The target is a VapC family toxin from Bacillota, part of a type II toxin-antitoxin system, and the sequence used here may be just one domain of it. Its binding site is mostly helical, with hydrophobic patches bordered by lysines and arginines.

Target sequence: MGRLTMTGIYMAGRKVFIDTGAWIALALRHDEYHETAKAVFKAMVACRVVQVTSNLIISETYTFIRYNVNYHTALRFLESIKKAENMNFLQVVYSTPEIEREALRLIKKYCDQTISYVDAVSFVILAQQPDIKDVFTFDSHFFLTSKNILRAD

The starting design is a 69-residue minibinder: DDEEIKKAFDEMLKEVDEELEEEDDDDDDDDKDDELSILLLLIAMKLFARYGGSPLARRLLDEIFDRMD

Computed backbone of the complex, before any changes:
Amino acid sequence: MGRLTMTGIYMAGRKVFIDTGAWIALALRHDEYHETAKAVFKAMVACRVVQVTSNLIISETYTFIRYNVNYHTALRFLESIKKAENMNFLQVVYSTPEIEREALRLIKKYCDQTISYVDAVSFVILAQQPDIKDVFTFDSHFFLTSKNILRAD
Amino acid sequence: DDEEIKKAFDEMLKEVDEELEEEDDDDDDDDKDDELSILLLLIAMKLFARYGGSPLARRLLDEIFDRMD
């Protein structure tokens, strides 16, 4: 049985990258990964990590909520993200033309993989920020990053 | 301290209850269930940000997840 390797006393300020699928799995009780996502999030809370995401992931998550839930909830999500960013609780990495050019290189490099554009941008961000050591995701393509994929056992 | 965490949690739940009361009438029941779940997740994130190392915060997270289900 595998476990999370993080401990609360050594994890203060550690960064965990979170993708769209992880947020959705947490939010929606009928999501295939909902129970696993809850267990991972509980471990992250115990370890007091800093959440990191990207503007593209926020865009995907907003769009999902707007189309599948309603306007009010989607707006509340954006407001909460902005507030969390202002409090340094959540870090949002905004893609730049340079990041996106590097993402194109990765798409070409992994031409036999079905990675999304958002995945490619995420991989560039992870490569550029070595202090992000852990990823909360259910997308197996993140194994390409050599980062630790958080799991619940 | 635990009293502060419990007060903050109770206030955040009250805000969610008030927001859901403002949205009666035309919303689909499935949309309301998803809205509650997302708002509860936002509470969980805030609790995590402020109190993440506290054993009480972890127990309150269990309560949040129970309310989602």

All structures and binding effects here are computed, not measured, and may be mistaken.

At the start, the binder's second helix lays I38, L41, L42 and F48 against the target. Its third helix sets L61 and F65 against the target's F41 and K42, while acidic side chains pair with the target's R29, K38, K42 and R76. Each trial mutates the working design, the best so far, and is compared with it.

Trial 1 makes A49S, and the predicted verdict for binding is no real change. The alanine, in the second helix, rests on the target's F89, and serine does the same. Nearby contacts reshuffle, but the position seems to tolerate a small polar side chain. The working design stays as it is.

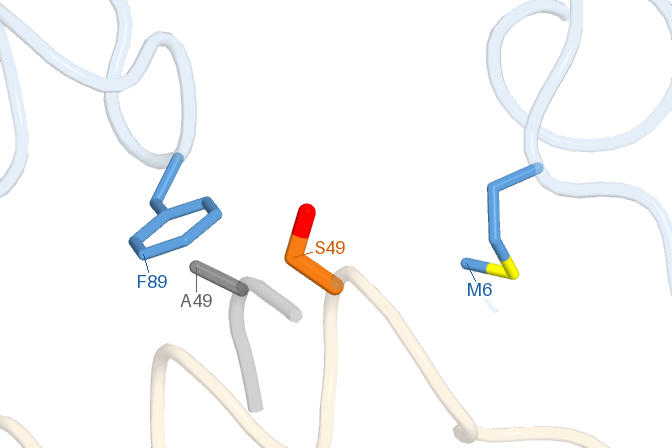
A49S beside the target's M6 and F89, with the old side chain gray, the new one orange and target residues blue. Dashes in these pictures mark polar contacts in a single prediction; the text follows the consensus of the predictions, so the two can differ.

Trial 2 combines R50L and F65Y. Judged against the working design, this variant's predicted hold on the target is looser. The binder's R50 lay against the target's M87, and its F65 sat among the target's L26, K38, F41 and K42. The variant has no reliable placement, so its contacts cannot be read and neither mutation can be singled out. Both are dropped.

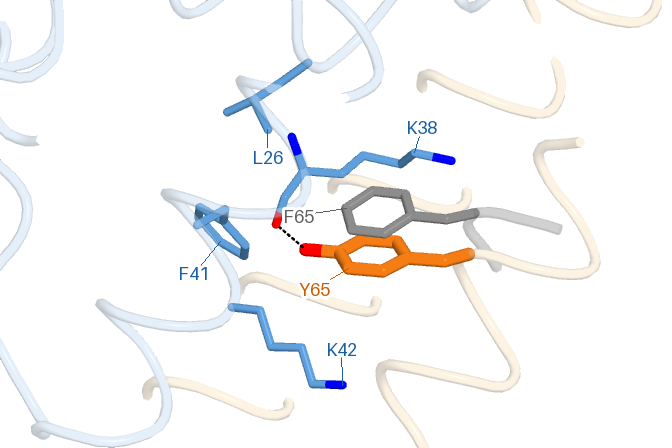
F65Y with the target's L26, K38, F41 and K42.

In trial 3's E19A variant, predicted recognition of the target is about equal to that of the working design. The glutamate, in the first helix, formed a salt bridge with the target's R76, and alanine simply lies against that arginine. The bridge appears dispensable, but removing it gains nothing, so E19 stays.

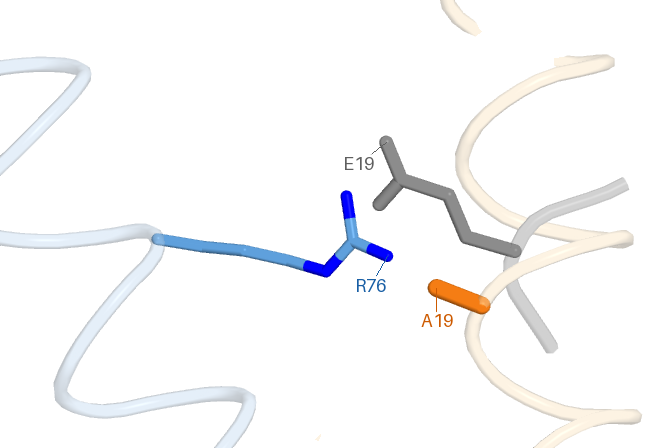
E19A with the target's R76.

Trial 4 pairs E19R with D34I, and predicted binding stays put. Arginine turns the salt bridge with the target's R76 into a meeting of like charges. In the second helix, isoleucine touches the target's L28 and V69, just as aspartate did. The effects may offset each other, or both positions may be forgiving in this pose. Neither mutation is kept.

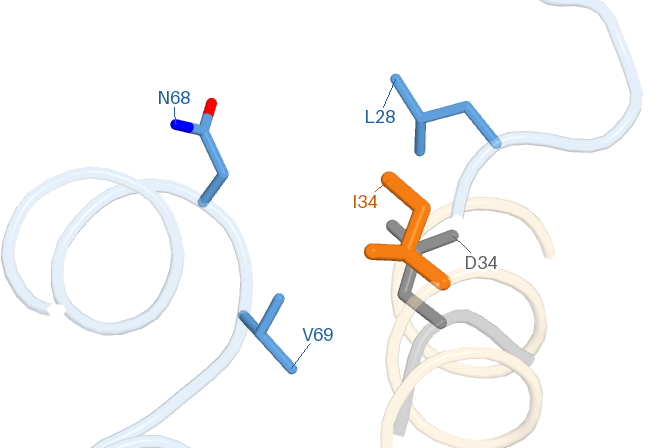
D34I with the target's L28, N68 and V69.

If M45F and F65W are introduced, as in trial 5, the predicted verdict is severe impairment. The binder's M45, in the second helix, only grazed the target's F41 and F89, while its F65 was already well surrounded. Both replacements are bulkier, so crowding is plausible, but no dependable model of the complex emerges to confirm it. The pair is discarded.

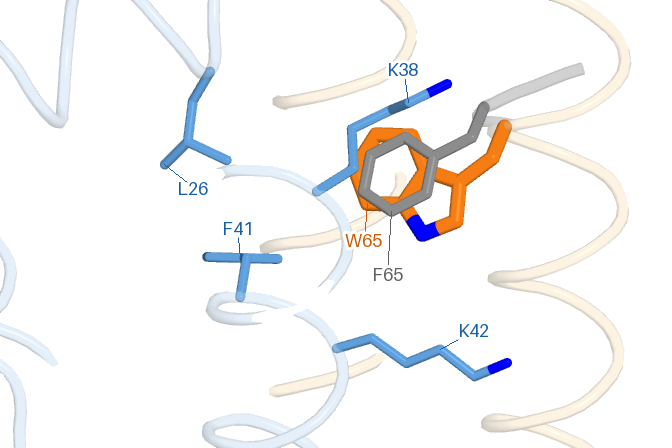
F65W with the target's L26, K38, F41 and K42.

Trial 6 brings D31G and I38R. Against the working design, the modelled hold is far looser. The binder's D31, in a loop, had only glancing contact with the target's N68 and V69, whereas its I38 nestled against the target's I65, V69 and T73. The variant's position is uncertain. A positive charge on that largely nonpolar patch, near the target's R76, is a likely cause, though glycine may also loosen the loop. Neither is retained.

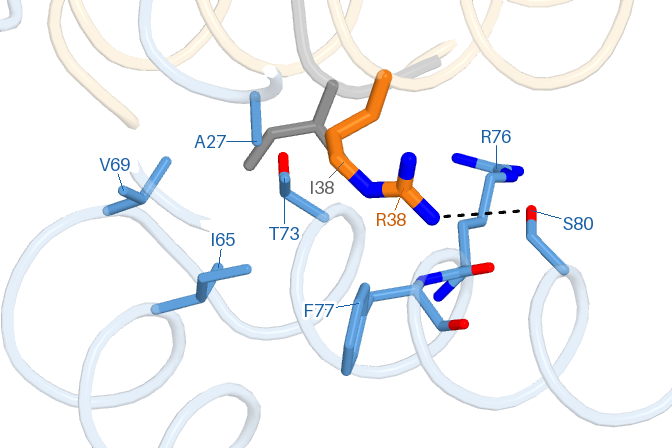
I38R with the target's A27, I65, V69, T73, R76, F77 and S80.

In trial 7's E35R variant, predicted recognition is poorer than in the working design. This second-helix glutamate made a hydrogen bond to the target's N70, and with arginine the binder has no convincing pose. Reversing the charge probably suits this arginine-bearing surface badly, so the glutamate remains.

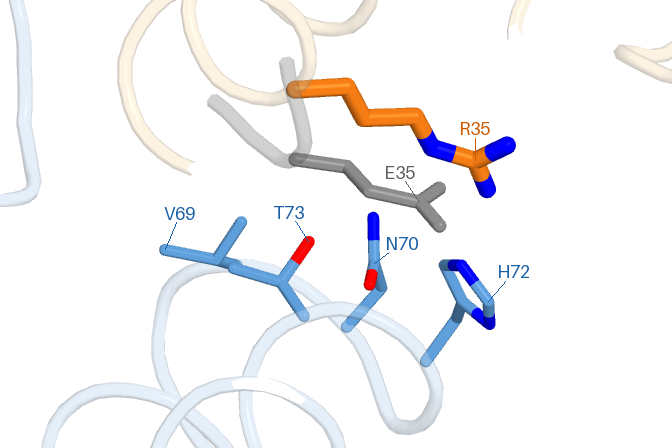
E35R with the target's V69, N70, H72 and T73.

Trial 8 joins D26E and D69Q, and predicted binding goes up sharply. Position 26, in the first helix, makes no lasting target contact with either side chain. The binder's terminal D69 had hydrogen bonds to the target's R29 and H34 and a salt bridge with its K38, but also sat near its negatively charged E35. Neutral glutamine only brushes this region.

The pose shifts as well. The binder's E23 now pairs with the target's R76, its D30 pairs with the target's R29, and its D31 takes over from its E35 in hydrogen bonding to the target's N70. Relief of charge repulsion may allow this reseating, but neither mutation is tested alone. Both enter the working design.

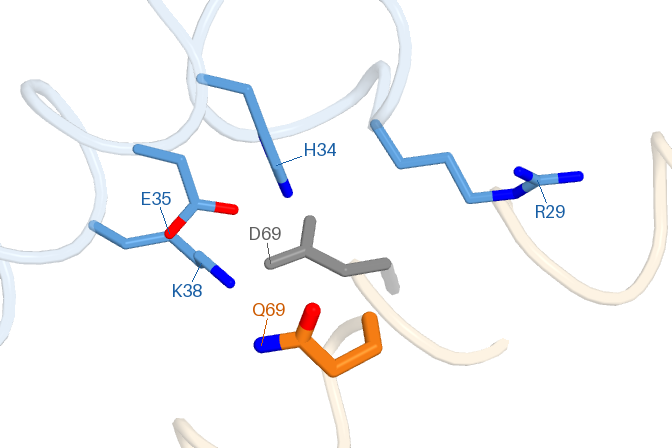
D69Q with the target's R29, H34, E35 and K38.

With A44I and F65Y in trial 9, the predicted verdict is heavy impairment. The binder's A44, in the second helix, was just within reach of the target's V45, and its F65 lay on the target's K38, F41 and K42. Isoleucine adds bulk and tyrosine adds a hydroxyl, but without a trustworthy pose their effects cannot be separated. Both are set aside.

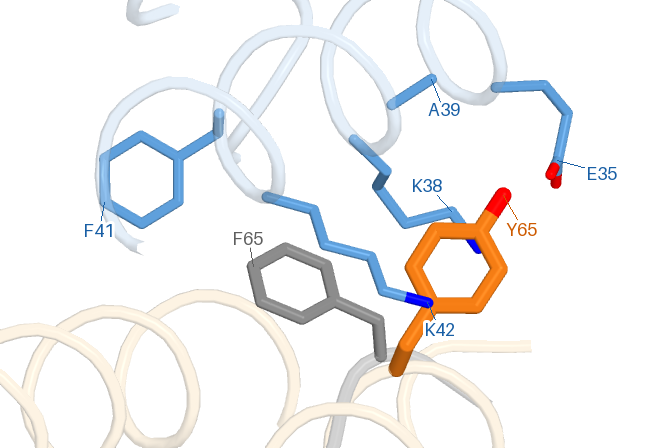
F65Y with the target's E35, K38, A39, F41 and K42.

Trial 10 tests L42E, and the predicted hold is looser than the working design's. In the shifted pose, this second-helix leucine covers the target's K83 and A84. Glutamate gains a hydrogen bond to the target's S80 and a salt bridge with its K83, but the binder's K46 leaves the target's F89 and ends up near that same lysine. The new polar bonds apparently fail to repay the lost hydrophobic packing, and leucine stays.

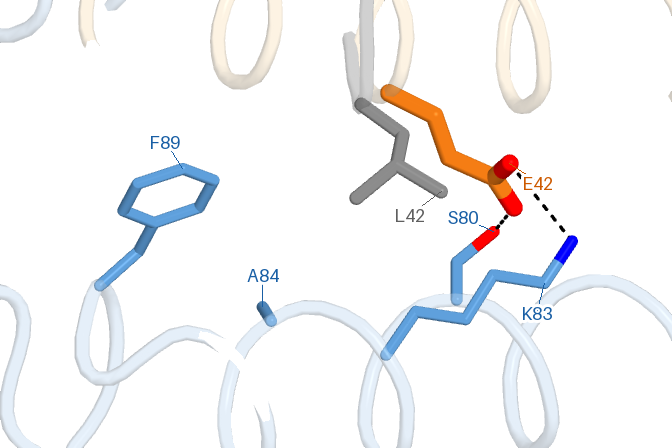
L42E with the target's S80, K83, A84 and F89.

In trial 11's variant, carrying E23M and E35A, predicted recognition is much poorer. Both glutamates formed salt bridges with the target's R76, and the binder's E35 also lay along the target's H72 and T73. The replacements make only faint contact, the pose moves, and the binder's D30 and D31 lose their bonds to the target's R29 and N70. Stripping both acids from around R76 probably removes an anchor, so the pair is rejected.

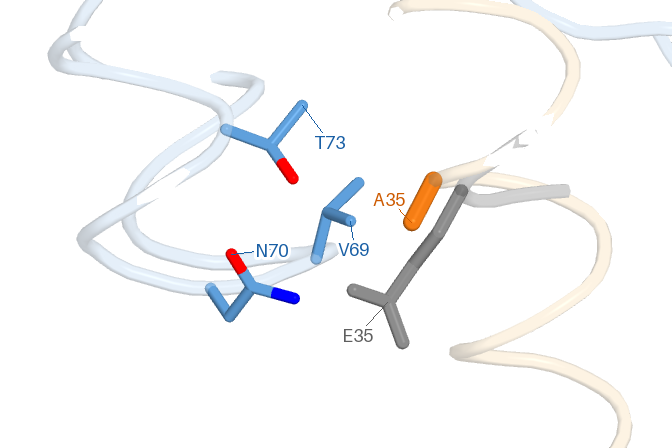
E35A with the target's V69, N70 and T73, the old binder laid onto the new pose.

Trial 12 takes F65Y alone, and predicted binding goes down. Tyrosine still touches the target's K38 and K42 but loses its F41, and the binder's M68 gives up a backbone hydrogen bond to the target's K38. The hydroxyl seems to keep the ring from seating against its aromatic partner. This may also account for part of the losses in trials 2 and 9. Phenylalanine is kept.

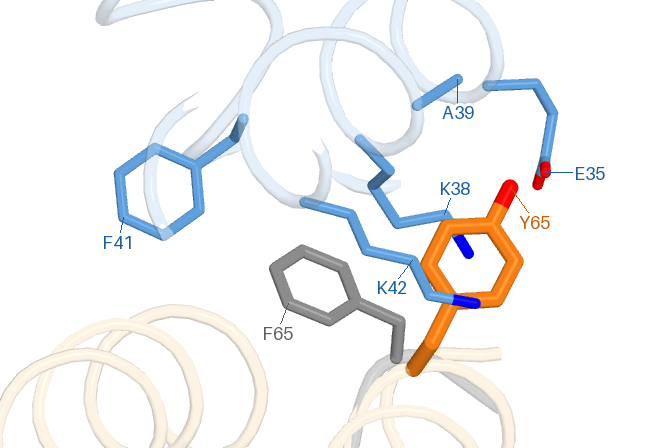
F65Y with the target's E35, K38, A39, F41 and K42.

If D34Y and L39F are introduced, in trial 13, the computed verdict is a large impairment. In the working design, the binder's D34 touches the target's L28 and holds its R29 by both a salt bridge and a hydrogen bond to the backbone. The binder's L39 rests on the target's R76. Two rings could erase those bonds and crowd the second helix, though the variant's placement is too uncertain to tell. Neither goes forward.

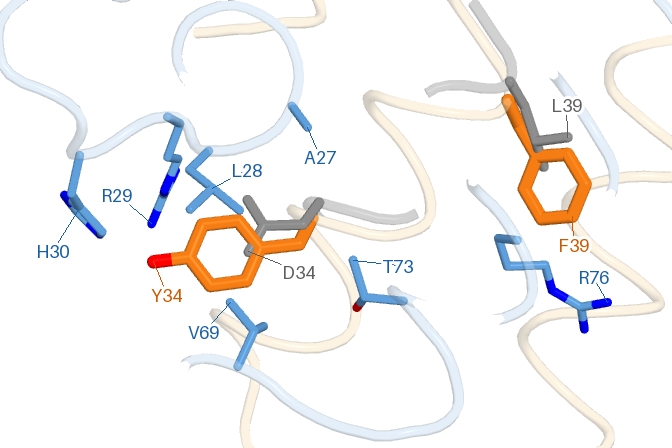
D34Y and L39F with the target's A27, L28, R29, H30, V69, T73 and R76.

Trial 14 couples S37F with G52D. Next to the working design, the predicted hold is much looser. The binder's S37, in the second helix, had no consistent partner, and its G52, in a loop, only skimmed the target's R48. No credible pose results, and the old contacts do not explain the loss. The ring may lack room, or the loop may need glycine's flexibility. Both mutations are dropped.

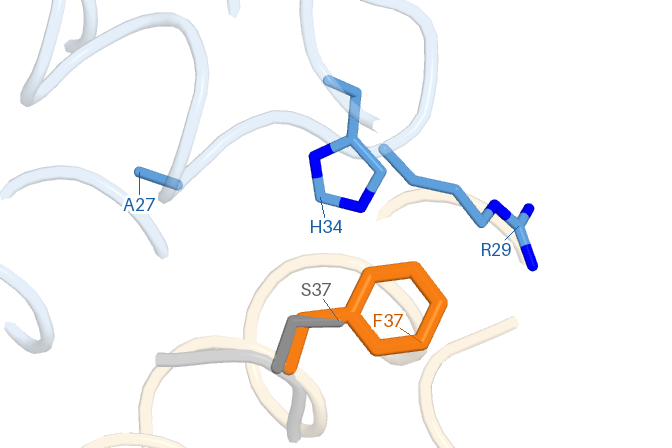
S37F with the target's A27, R29 and H34.

In trial 15's variant, with D33A and F48M in the second helix, predicted recognition is improved. Alanine gives up a salt bridge with the target's R29 but still lies against it. Methionine covers the target's V45 and A46, as phenylalanine did. Elsewhere, the binder's D25 gains a hydrogen bond to the target's H72, while its D31 leaves the target's N70. These contacts offer no clear explanation, although alanine favors helices and flexible methionine may fit more easily. The two join the working design together.

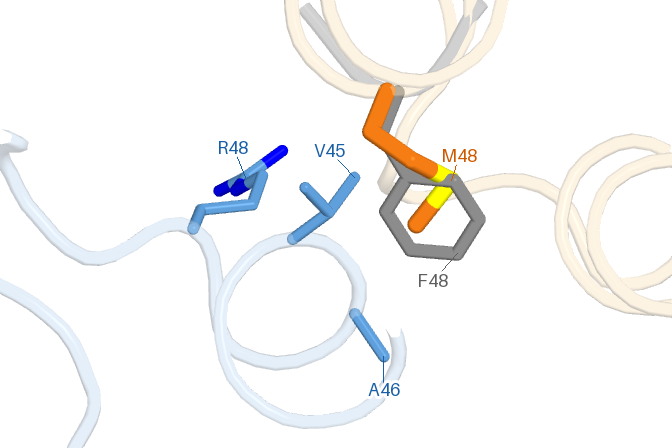
F48M with the target's V45, A46 and R48.

Trial 16 makes E23Y, and predicted binding stays about level. The glutamate touched the target's H72 and formed a salt bridge with its R76, which tyrosine hardly reaches. Other contacts are traded, with the binder's D34 moving from the target's L28 toward its T73. This bridge looks expendable by itself, which suggests that trial 11 suffered from losing the binder's E35, or both acids at once. The working design is unchanged.

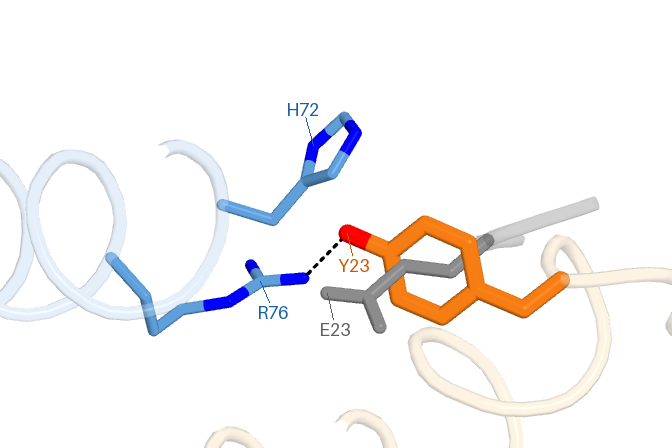
E23Y with the target's H72 and R76.

If M68I is introduced, in trial 17, the predicted verdict is essentially no change. Near the binder's C-terminus, both residues lean on the target's K38 and hydrogen bond to it through the backbone. Such a bond needs no particular side chain, which may explain the tolerance. Methionine stays.

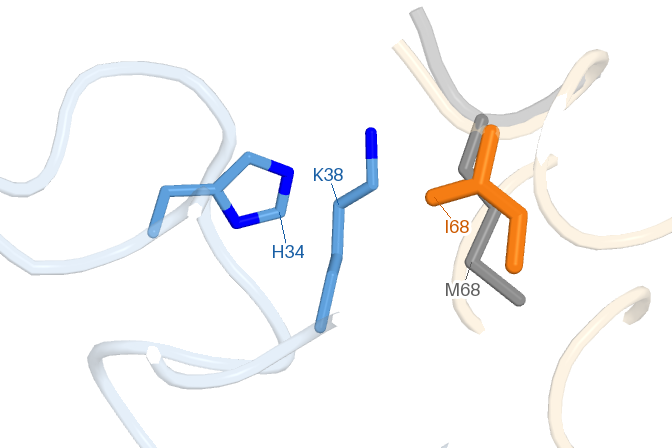
M68I with the target's H34 and K38.

Trial 18 makes S37N. Judged against the working design, its predicted hold is firmer. Serine had no regular contact, whereas asparagine lightly touches the target's R29 and H34. The binder's Q69 also gains a backbone hydrogen bond to the target's H34, and its M45 settles on the target's A84. A modest polar extension may steady this edge of the interface, although its own contacts are slight. The mutation is kept.

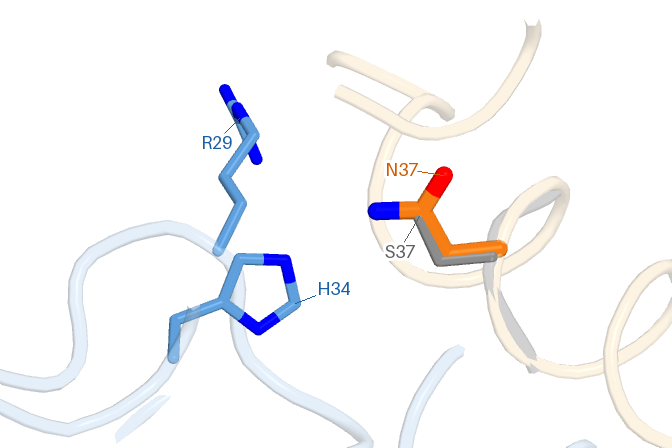
S37N with the target's R29 and H34.

The best design overall carries D26E, D33A, S37N, F48M and D69Q. Its interface is modelled with confidence, and it is predicted to bind far better than the start.

Final sequence: DDEEIKKAFDEMLKEVDEELEEEDDEDDDDDKADELNILLLLIAMKLMARYGGSPLARRLLDEIFDRMQ

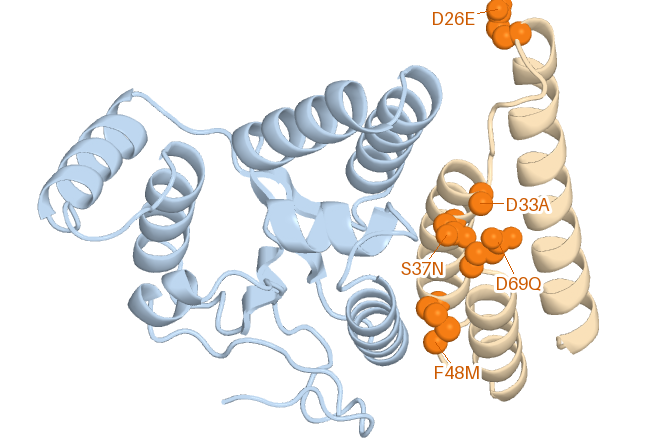
The whole final complex, with the target pale blue, the binder pale orange and side chains that differ from the start as orange spheres.

The predictions favor a binder with a hydrophobic second-helix face. In the final model, the binder's I38, L41, L42, M45 and M48 cover a strip that includes the target's L26, A27, F41, V45, F77, A84 and F89. In the third helix, position 65 prefers phenylalanine, set against the target's F41 and flanking lysines.

Around this core, the predictions favor acids at binder positions 35, 34 and 62, facing the target's R76, R29 and K42 respectively, though only position 35 is probed alone. Asparagine suits position 37, and the favored design has a neutral side chain at 69, near the target's E35. Binder positions 19, 23, 49 and 68 tolerate the substitutions tried.

The changes to avoid, by these predictions, are arginine at binder position 35, glutamate at 42 and tyrosine at 65. Arginine at 38 and added bulk along the second helix are also suspect, though tested only alongside other mutations. An extra salt bridge is no guarantee of better predicted binding here, especially when it replaces hydrophobic packing.